# Editing a minibinder against a Streptomycetaceae anti-anti-sigma factor

The target was an anti-anti-sigma factor from Streptomycetaceae.

Target sequence: MASVEFGNDGVAAGVYYSEQYGAVWIIALHGEFDLDSLRVVQEVTARVLATFDGPLVFDLAMVSFCDSALLNHLVRTAAGRRTALAHPSAAVRRLLRITGAEAVFSPYEDLVNPTADPDQ

Starting binder sequence: MKTITIRAYEEEGIPILQFFEDGELILFFPLNEASKKIVLEKGLKFLDVDNAAEKVISKEEAEKLIKEIENQ

Folding the sequences together gives this model.
């Protein structure tokens, strides 16, 4: 019995998809991250930042493990571009809270429902 | 003459080291025993978040510290 090996059957390791959705660009992540998959996320992120000027959303719904290296990449991205996290697991939420990183991300609703008029 | 503020505290039993540049969080580490020891040797304490220890260091010192922590 042969099973499908982990690989790149049309889906990059670490990134499930990356596409513009309305006013935001969504980078959906998946799986468990190692050095190779983190590099893929970094390369995809860099490409999006170079070609798209709007806010980013990292969708974490399919992420089974998020170490501090991945989370630091997300923090650095948020320092340069309005960035939200969608569907962080309870473990990711705890890591954001204890590290103080929660504050660097925009709430998702602010990116998709911008009532943000600085005069208001 | 860029500087980095490092900030150390313990939250939920986990020692945390944060790095700030121009008032903005740019990097953090949850520390293990070995990396906590490296930070303690720099003279920082790990108190609660409301009493977090801070130290201003050069960018070069921060890069060296980051490499030391990452090797643990």
């Amino acid at each position: 019995m042969a099973s499908v090996e982990f690989g790149n059957d049309g889906v990059a390791a670490g990134v499930y998809y990356s596409e513009q959705y309305g006013a935001v660009w969504i980078i959906a992540l998946h799986g468990e991250f190692d050095l190779d998959s983190l590099r893929v996320v970094q390369e995809v992120t860099a490409r999006v930042l170079a070609t798209f000027d709007g806010p980013l959303v990292f969708d974490l719904a399919m992420v089974s493990f998020c170490d501090s290296a991945l989370l630091n990449h997300l923090v650095r991205t948020a320092a340069g571009r309005r960035t939200a996290l969608a569907h962080p697991s309870a473990a990711v939420r705890r890591l954001l809270r204890i590290t103080g990183a929660e504050a660097v991300f925009s709430p998702y609703e602010d990116l998709v429902n911008p009532t943000a008029d600085p005069d208001q | 003459m860029k500087t980095i503020t490092i900030r150390a505290y313990e939250e939920e039993g986990i020692p945390i080291l944060q790095f700030f540049e121009d008032g903005e969080l740019i990097l953090f580490f949850p520390l293990n025993e070995a990396s906590k020891k490296i930070v303690l040797e720099k003279g920082l304490k790990f108190l609660d978040v409301d009493n977090a220890a801070e130290k201003v260091i050069s960018k070069e010192e921060a890069e060296k510290l980051i490499k030391e922590i990452e090797n643990q």

All structures and binding effects described here were predicted by computation, and none was measured.

## Trial 1: Ile14Val + Ile16Thr + Leu25Phe

Ile14Val + Ile16Thr + Leu25Phe decreased predicted affinity relative to the starting binder, which remained the working design. On the binder's second strand, Val14 rested against target Ile98, and Thr16 kept the contact that isoleucine had made with target Thr99. On the third strand, Leu25 had touched target Ala101 and Val104, whereas phenylalanine reached only Ala101. A poorer fit of the flat ring, or less nonpolar surface at position 16, may have been responsible.

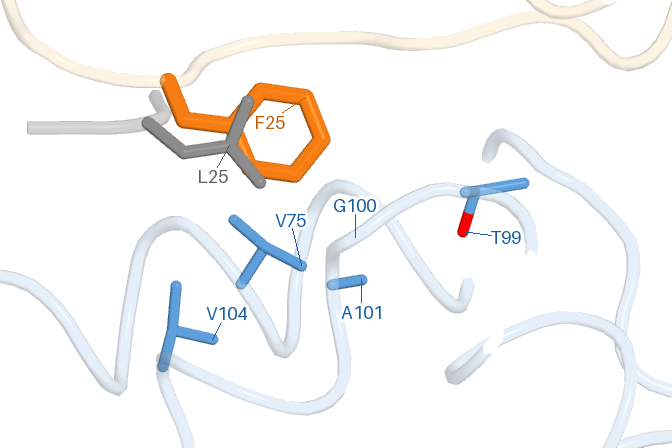
Leu25Phe near target Ala101 and Val104, with the old side chain in gray, the new one in orange and target residues in blue. Throughout, dashed lines are the polar contacts of just the one model drawn; the discussion ignores those that don't recur across predictions.

## Trial 2: Glu11Phe + Leu25Tyr

With Glu11Phe + Leu25Tyr, predicted affinity decreased sharply, and neither edit was kept. Binder Glu11, on the first strand, had lain against target Ile98, and Leu25 against target Ala101 and Val104. The variant could not be placed reliably on the target, so its contacts were unknown. The aromatic rings may have been too bulky for these sites.

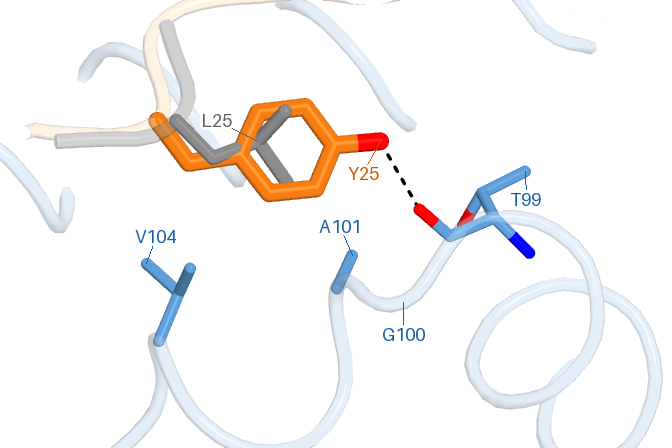
Leu25Tyr beside target Thr99, Gly100, Ala101 and Val104.

## Trial 3: Leu27Tyr + Phe28Leu

Leu27Tyr + Phe28Leu increased predicted affinity, and this variant became the working design. Both positions lay on the binder's third strand. Leu27 had touched only target Asn72, while the longer tyrosine also reached Arg76, and aromatic rings often pack well against arginine.

Binder Leu28 kept the backbone hydrogen bond to target Asn72 and the packing against Leu71, Thr99 and Ala101. It gave up phenylalanine's packing against target Ser68, Asn72 and Val75, and binder Leu25 lost touch with target Ala101. The tyrosine contact may have outweighed these losses, or leucine may have fitted more comfortably; the paired edits left this open.

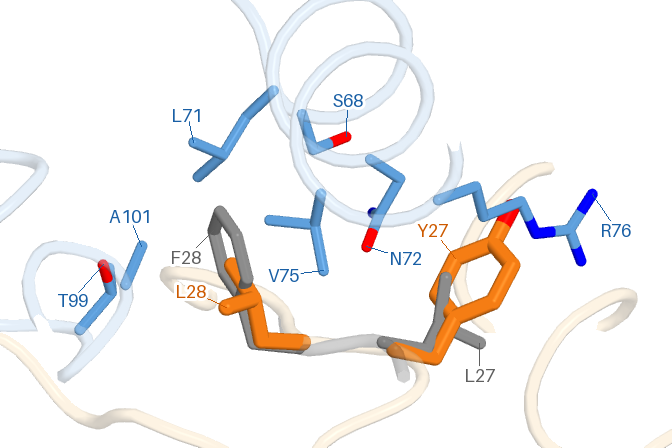
Leu27Tyr and Phe28Leu with target Leu71, Asn72, Arg76, Thr99 and Ala101.

## Trial 4: Glu11Ile + Ile14Tyr + Leu25Thr

A large decrease in predicted affinity followed Glu11Ile + Ile14Tyr + Leu25Thr, leaving the working design unchanged. Binder Glu11 and Ile14 had both met target Ile98, and binder Leu25 had touched target Val104. No dependable binding geometry emerged for the variant. Tyrosine might have crowded Ile98, and the short, polar threonine might have covered Val104 poorly.

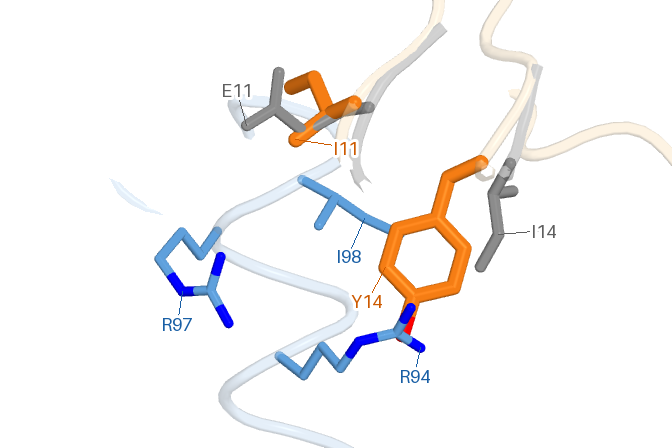
Glu11Ile and Ile14Tyr, overlaid on the earlier design's pose, near target Arg94, Arg97 and Ile98.

## Trial 5: Glu11Ile + Ile14Asn + Leu28Asn

Glu11Ile + Ile14Asn + Leu28Asn greatly decreased predicted affinity and was set aside. Binder positions 11 and 14 had contacted target Ile98, while Leu28 had sat among target Leu71, Thr99 and Ala101. The new complex was too uncertain to interpret. Asparagine is close to leucine in size, but burying its amide without hydrogen-bond partners is costly, a plausible problem at position 28.

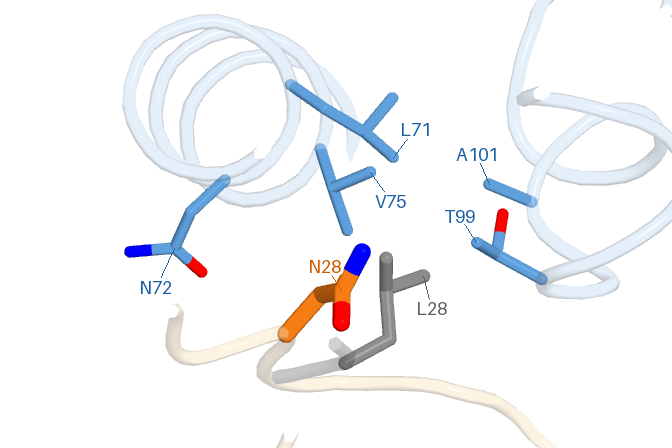
Leu28Asn among target Leu71, Asn72, Val75, Thr99 and Ala101.

## Trial 6: Ile16Ala + Pro30Arg

After Ile16Ala + Pro30Arg, predicted affinity decreased steeply, so the working design stood. Binder Ile16 had covered target Ile98 and Thr99, and Pro30, on the third strand, had met target Leu95 and Thr99. Alanine removed most of a hydrophobic side chain, while arginine replaced a compact ring with a long, charged one. Without a trustworthy model of the complex, neither edit could be singled out.

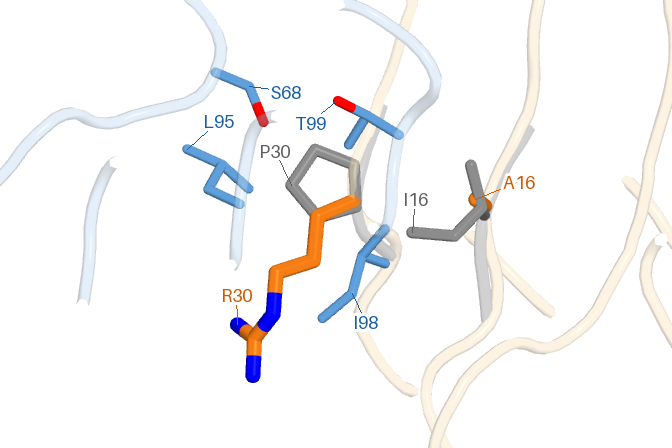
Ile16Ala and Pro30Arg with target Ser68, Leu95, Ile98 and Thr99.

## Trial 7: Tyr9Val + Tyr27His + Leu28Ser

Tyr9Val + Tyr27His + Leu28Ser produced a large decrease in predicted affinity and was not carried forward. On the binder's first strand, Tyr9 had hydrogen-bonded to the target backbone at Ile98 and Thr99, which a valine side chain cannot do. Histidine offered less surface than Tyr27 to target Asn72 and Arg76, and serine lacked the hydrophobic bulk that Leu28 had set against target Leu71. Any of these could have mattered, but the variant's placement remained uncertain.

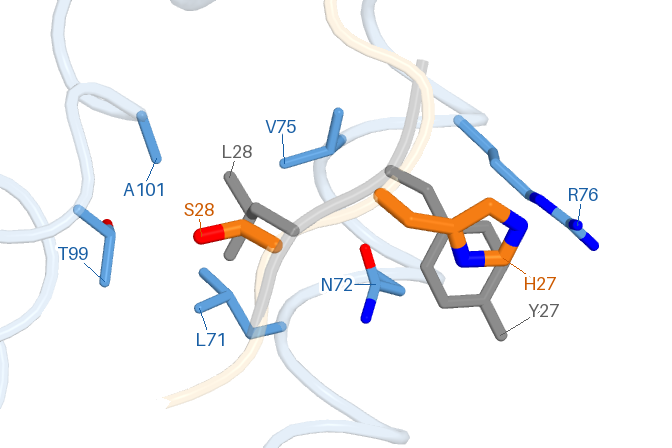
Tyr27His and Leu28Ser, superimposed on the earlier design's pose, with target Leu71, Asn72, Arg76 and Thr99.

## Trial 8: Glu12Thr + Ile14Trp + Tyr27Thr

For Glu12Thr + Ile14Trp + Tyr27Thr, predicted affinity decreased strongly, and the edits were dropped. Glu12, in a binder loop, had formed salt bridges with target Arg94 and Arg97. Binder Ile14 had touched target Ile98, and Tyr27 had spanned target Asn72 and Arg76. No convincing bound arrangement was found, leaving lost charge pairing, crowding by tryptophan and removal of the tyrosine ring as possible causes.

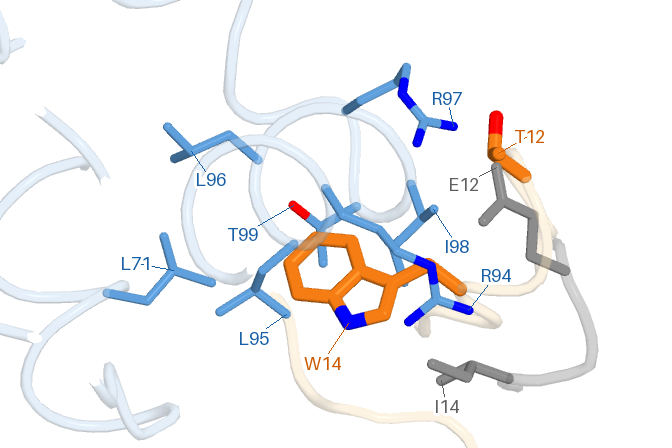
Glu12Thr and Ile14Trp, laid over the earlier design's pose, near target Arg94, Arg97 and Ile98.

## Trial 9: Ile26Trp + Leu28Val + Pro30Arg

Ile26Trp + Leu28Val + Pro30Arg greatly increased predicted affinity, and all three edits entered the working design. Binder Ile26 had only grazed target Arg76, but Trp26 lay against it and added a backbone hydrogen bond. Val28 retained the backbone bond to target Asn72 and contact with Leu71 and Thr99. It no longer reached target Ala101, which binder Leu25 now covered along with target Val75. Arg30 lost proline's contact with target Thr99, kept Leu95 and gained a backbone hydrogen bond to Ser68.

Proline has no backbone NH, so replacing it may have enabled that bond, while tryptophan gave target Arg76 a broad aromatic face. The third strand appeared better anchored, though no edit could be credited alone. Pro30Arg had also appeared in trial 6, suggesting that the decrease there arose from Ile16Ala or from the different surrounding residues.

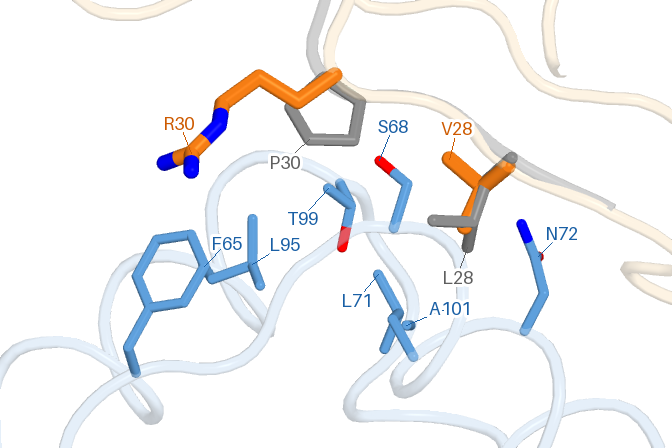
Leu28Val and Pro30Arg with target Ser68, Leu71, Asn72, Leu95 and Thr99.

## Trial 10: Glu12Thr + Arg30Val

Glu12Thr + Arg30Val left predicted affinity essentially unchanged, and the working design kept Glu12 and Arg30. Thr12 exchanged the salt bridges to target Arg94 and Arg97, and the packing against Ile98, for a hydrogen bond to Arg94. Val30 lost contact with target Leu95 but preserved the backbone bond to Ser68. Unless the edits offset each other, the salt bridges were dispensable and position 30 contributed mainly through its backbone.

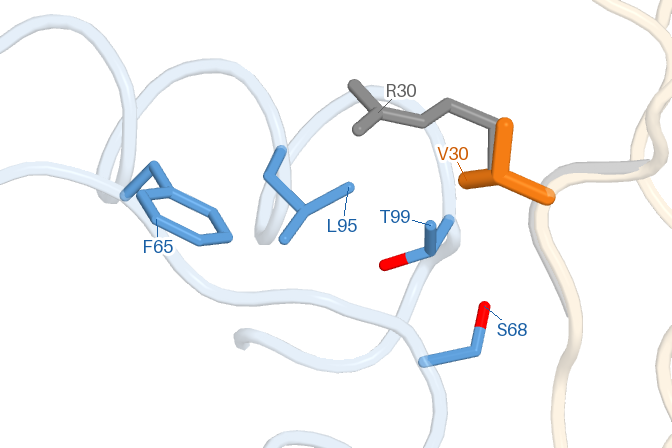
Arg30Val beside target Phe65, Ser68, Leu95 and Thr99.

## Trial 11: Tyr27Ala + Val28Ile + Asp48Asn

With Tyr27Ala + Val28Ile + Asp48Asn came a large decrease in predicted affinity, and the working design was retained. Binder Ala27 scarcely reached target Asn72 and Arg76, where tyrosine had packed. Ile28 kept valine's contacts and added target Val75 and Ala101, and binder Tyr9 gained packing against target Ile98. Binder loop position 48 made no lasting target contact in either form. Removing the tyrosine ring seemed the likeliest cause, although isoleucine could also have crowded its site.

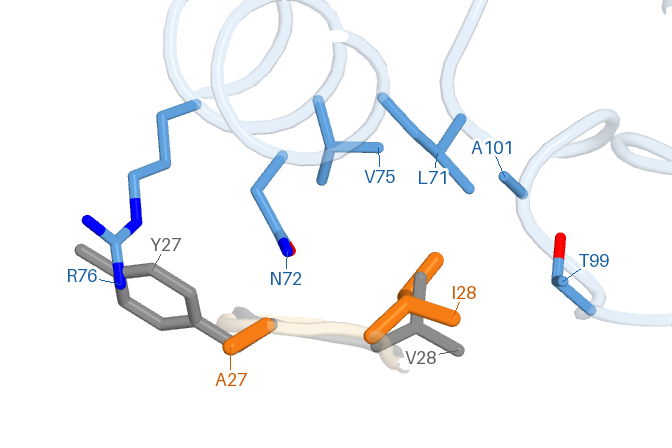
Tyr27Ala and Val28Ile with target Leu71, Asn72, Val75, Arg76 and Ala101.

## Trial 12: Glu11Asn + Val28Lys

Glu11Asn + Val28Lys sharply decreased predicted affinity and was discarded. Binder Glu11 had leaned on target Ile98, and Val28 on target Leu71 and Thr99. The variant's contacts could not be established. Placing lysine's charge in a largely nonpolar site was probably unfavorable, and shortening the side chain at position 11 may have added to the cost.

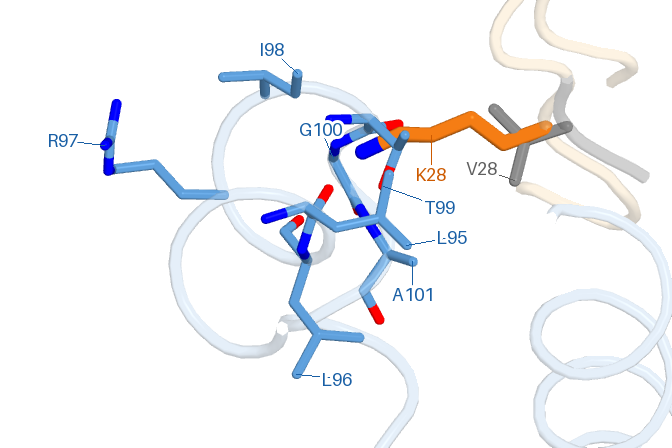
Val28Lys, overlaid on the earlier design's pose, with target residues Leu95 through Ala101.

## Trial 13: Trp26Val + Val28Leu

Under Trp26Val + Val28Leu, predicted affinity decreased greatly, so neither edit was adopted. Binder Leu28 reproduced valine's contacts with target Leu71, Asn72 and Thr99. Val26, however, merely brushed target Val75 and Arg76, losing both tryptophan's packing and its backbone hydrogen bond to Arg76. This pointed to position 26 and suggested that a side chain can help hold its own backbone in place for bonding.

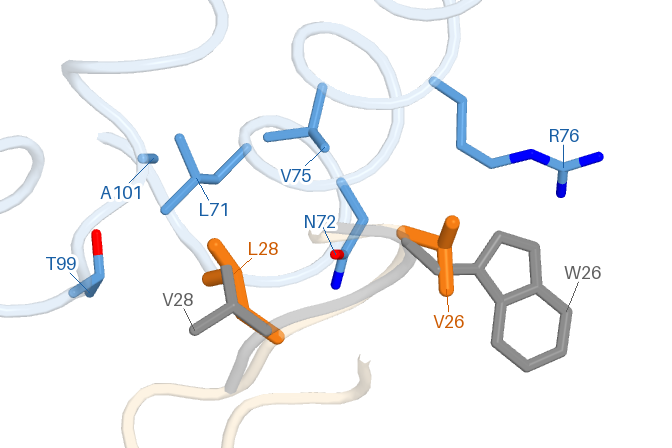
Trp26Val and Val28Leu near target Leu71, Asn72, Val75, Arg76 and Thr99.

## Trial 14: Tyr27Ala + Val28Leu

Tyr27Ala + Val28Leu led to a steep decrease in predicted affinity, and the working design stayed as it was. Binder Tyr27 had rested on target Asn72 and Arg76, and Val28 on target Leu71 and Thr99; the variant gave no reliable structure for comparison. Leucine had been accommodated at position 28 before, whereas Tyr27Ala had also accompanied the decrease in trial 11, so the missing ring was the stronger suspect.

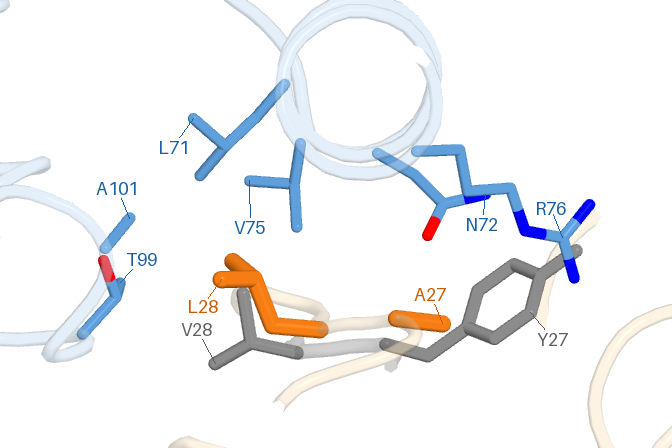
Tyr27Ala and Val28Leu beside target Leu71, Asn72, Arg76 and Thr99.

## Trial 15: Glu11Met + Tyr27Gln + Arg30Met

Glu11Met + Tyr27Gln + Arg30Met decreased predicted affinity and was not kept. Binder Met11 touched target Ile98, as glutamate had. Met30 preserved arginine's contacts and added packing against target Asp67, Ser68 and Thr99. Gln27 still met target Asn72 but no longer reached Arg76. That loss may have outweighed the broader packing at position 30.

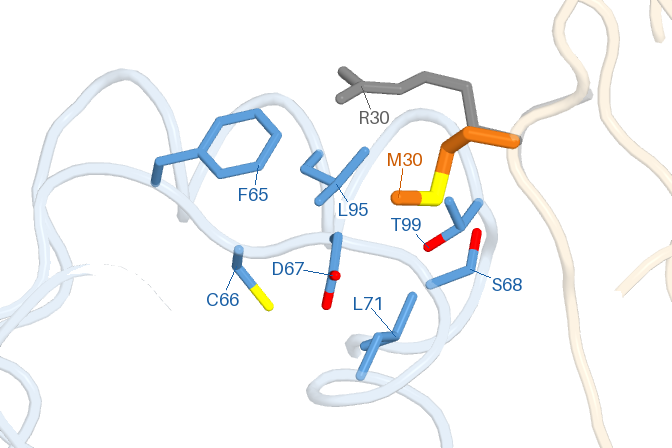
Arg30Met with target Asp67, Ser68, Leu95 and Thr99.

## Trial 16: Glu11Gln + Glu12Asp + Ile16Lys

The result of Glu11Gln + Glu12Asp + Ile16Lys was a large decrease in predicted affinity, with no change to the working design. All three original binder residues had touched target Ile98, with Glu12 also pairing with target Arg94 and Arg97, and Ile16 meeting target Thr99. How the variant would sit was unresolved. The first two edits were chemically modest, making a charge at hydrophobic position 16 a plausible cause, although every variant at position 11 had also fared poorly.

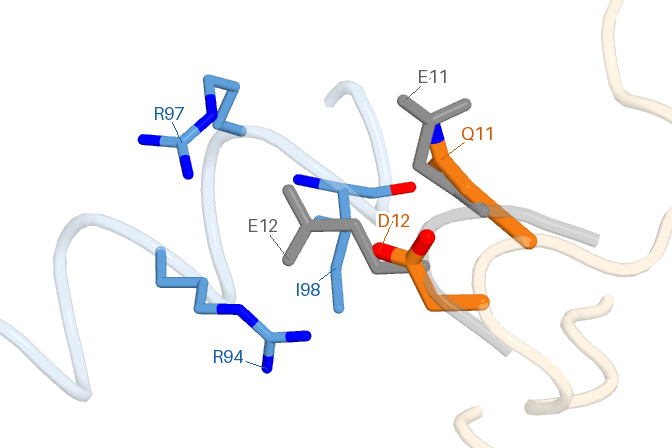
Glu11Gln and Glu12Asp near target Arg94, Arg97 and Ile98.

## Trial 17: Tyr9Phe + Ile14Asp + Trp26Asp

With Tyr9Phe + Ile14Asp + Trp26Asp, predicted affinity decreased, and the edits were left out. Lacking the hydroxyl, binder Phe9 lost the hydrogen bond to the backbone of target Ile98. Asp14 stayed against target Ile98 and formed a salt bridge with Arg94, to which binder Glu12 gained a backbone hydrogen bond. Asp26 replaced tryptophan's packing and backbone bond to target Arg76 with a salt bridge. The new charge pairs apparently did not repay the losses, perhaps because charged groups must shed water to pair.

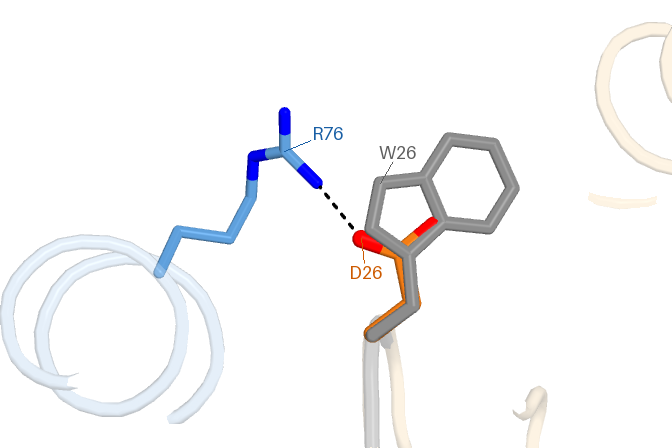
Trp26Asp beside target Arg76.

## The best design overall

The working design from trial 9 ranked highest, with a large increase in predicted affinity over the starting binder. It differed from the start by Ile26Trp + Leu27Tyr + Phe28Val + Pro30Arg, all on the third strand.

Final binder sequence: MKTITIRAYEEEGIPILQFFEDGELWYVFRLNEASKKIVLEKGLKFLDVDNAAEKVISKEEAEKLIKEIENQ

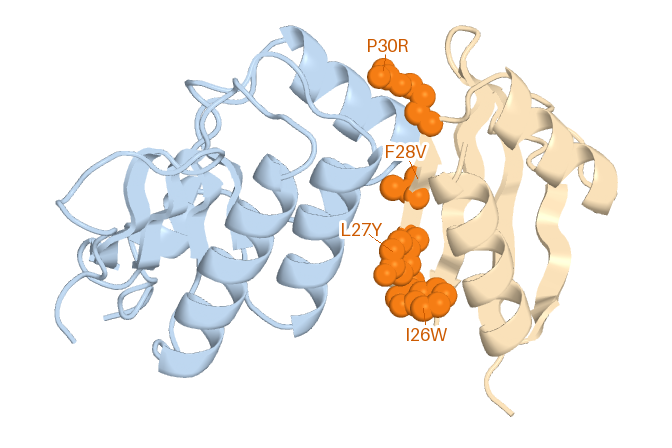
The whole final complex, with the target in pale blue, the binder in pale orange and side chains that differ from the start as orange spheres.

## What this target wants from a binder

Every trial combined edits, so preferences at single positions remained inferences. The predictions favored a third strand whose backbone, at binder positions 26, 28 and 30, hydrogen-bonded to target Arg76, Asn72 and Ser68, respectively. They favored aromatic residues, Trp26 and Tyr27, against target Arg76, and a compact aliphatic residue such as Val28 against target Leu71 and Thr99. Arginine, valine and methionine at position 30 all supported the backbone bond that proline lacked.

Elsewhere, the predictions favored keeping hydrophobic Ile14 and Ile16 around target Ile98 and Thr99, Glu11 against target Ile98, and Leu25 against target Val75, Ala101 and Val104. Binder Tyr9 and Gln18 supplied hydrogen bonds to the target backbone, although Gln18 was never varied. The salt bridges of binder Glu12 appeared replaceable.

The predictions disfavored variants that removed the rings at binder positions 26 or 27, put polar or charged residues at 16 or 28, shrank position 16, placed aromatic bulk at 14 or 25, or lost the Tyr9 hydroxyl. Extra contacts or salt bridges did not increase predicted affinity when aromatic packing against target Arg76 was lost alongside them.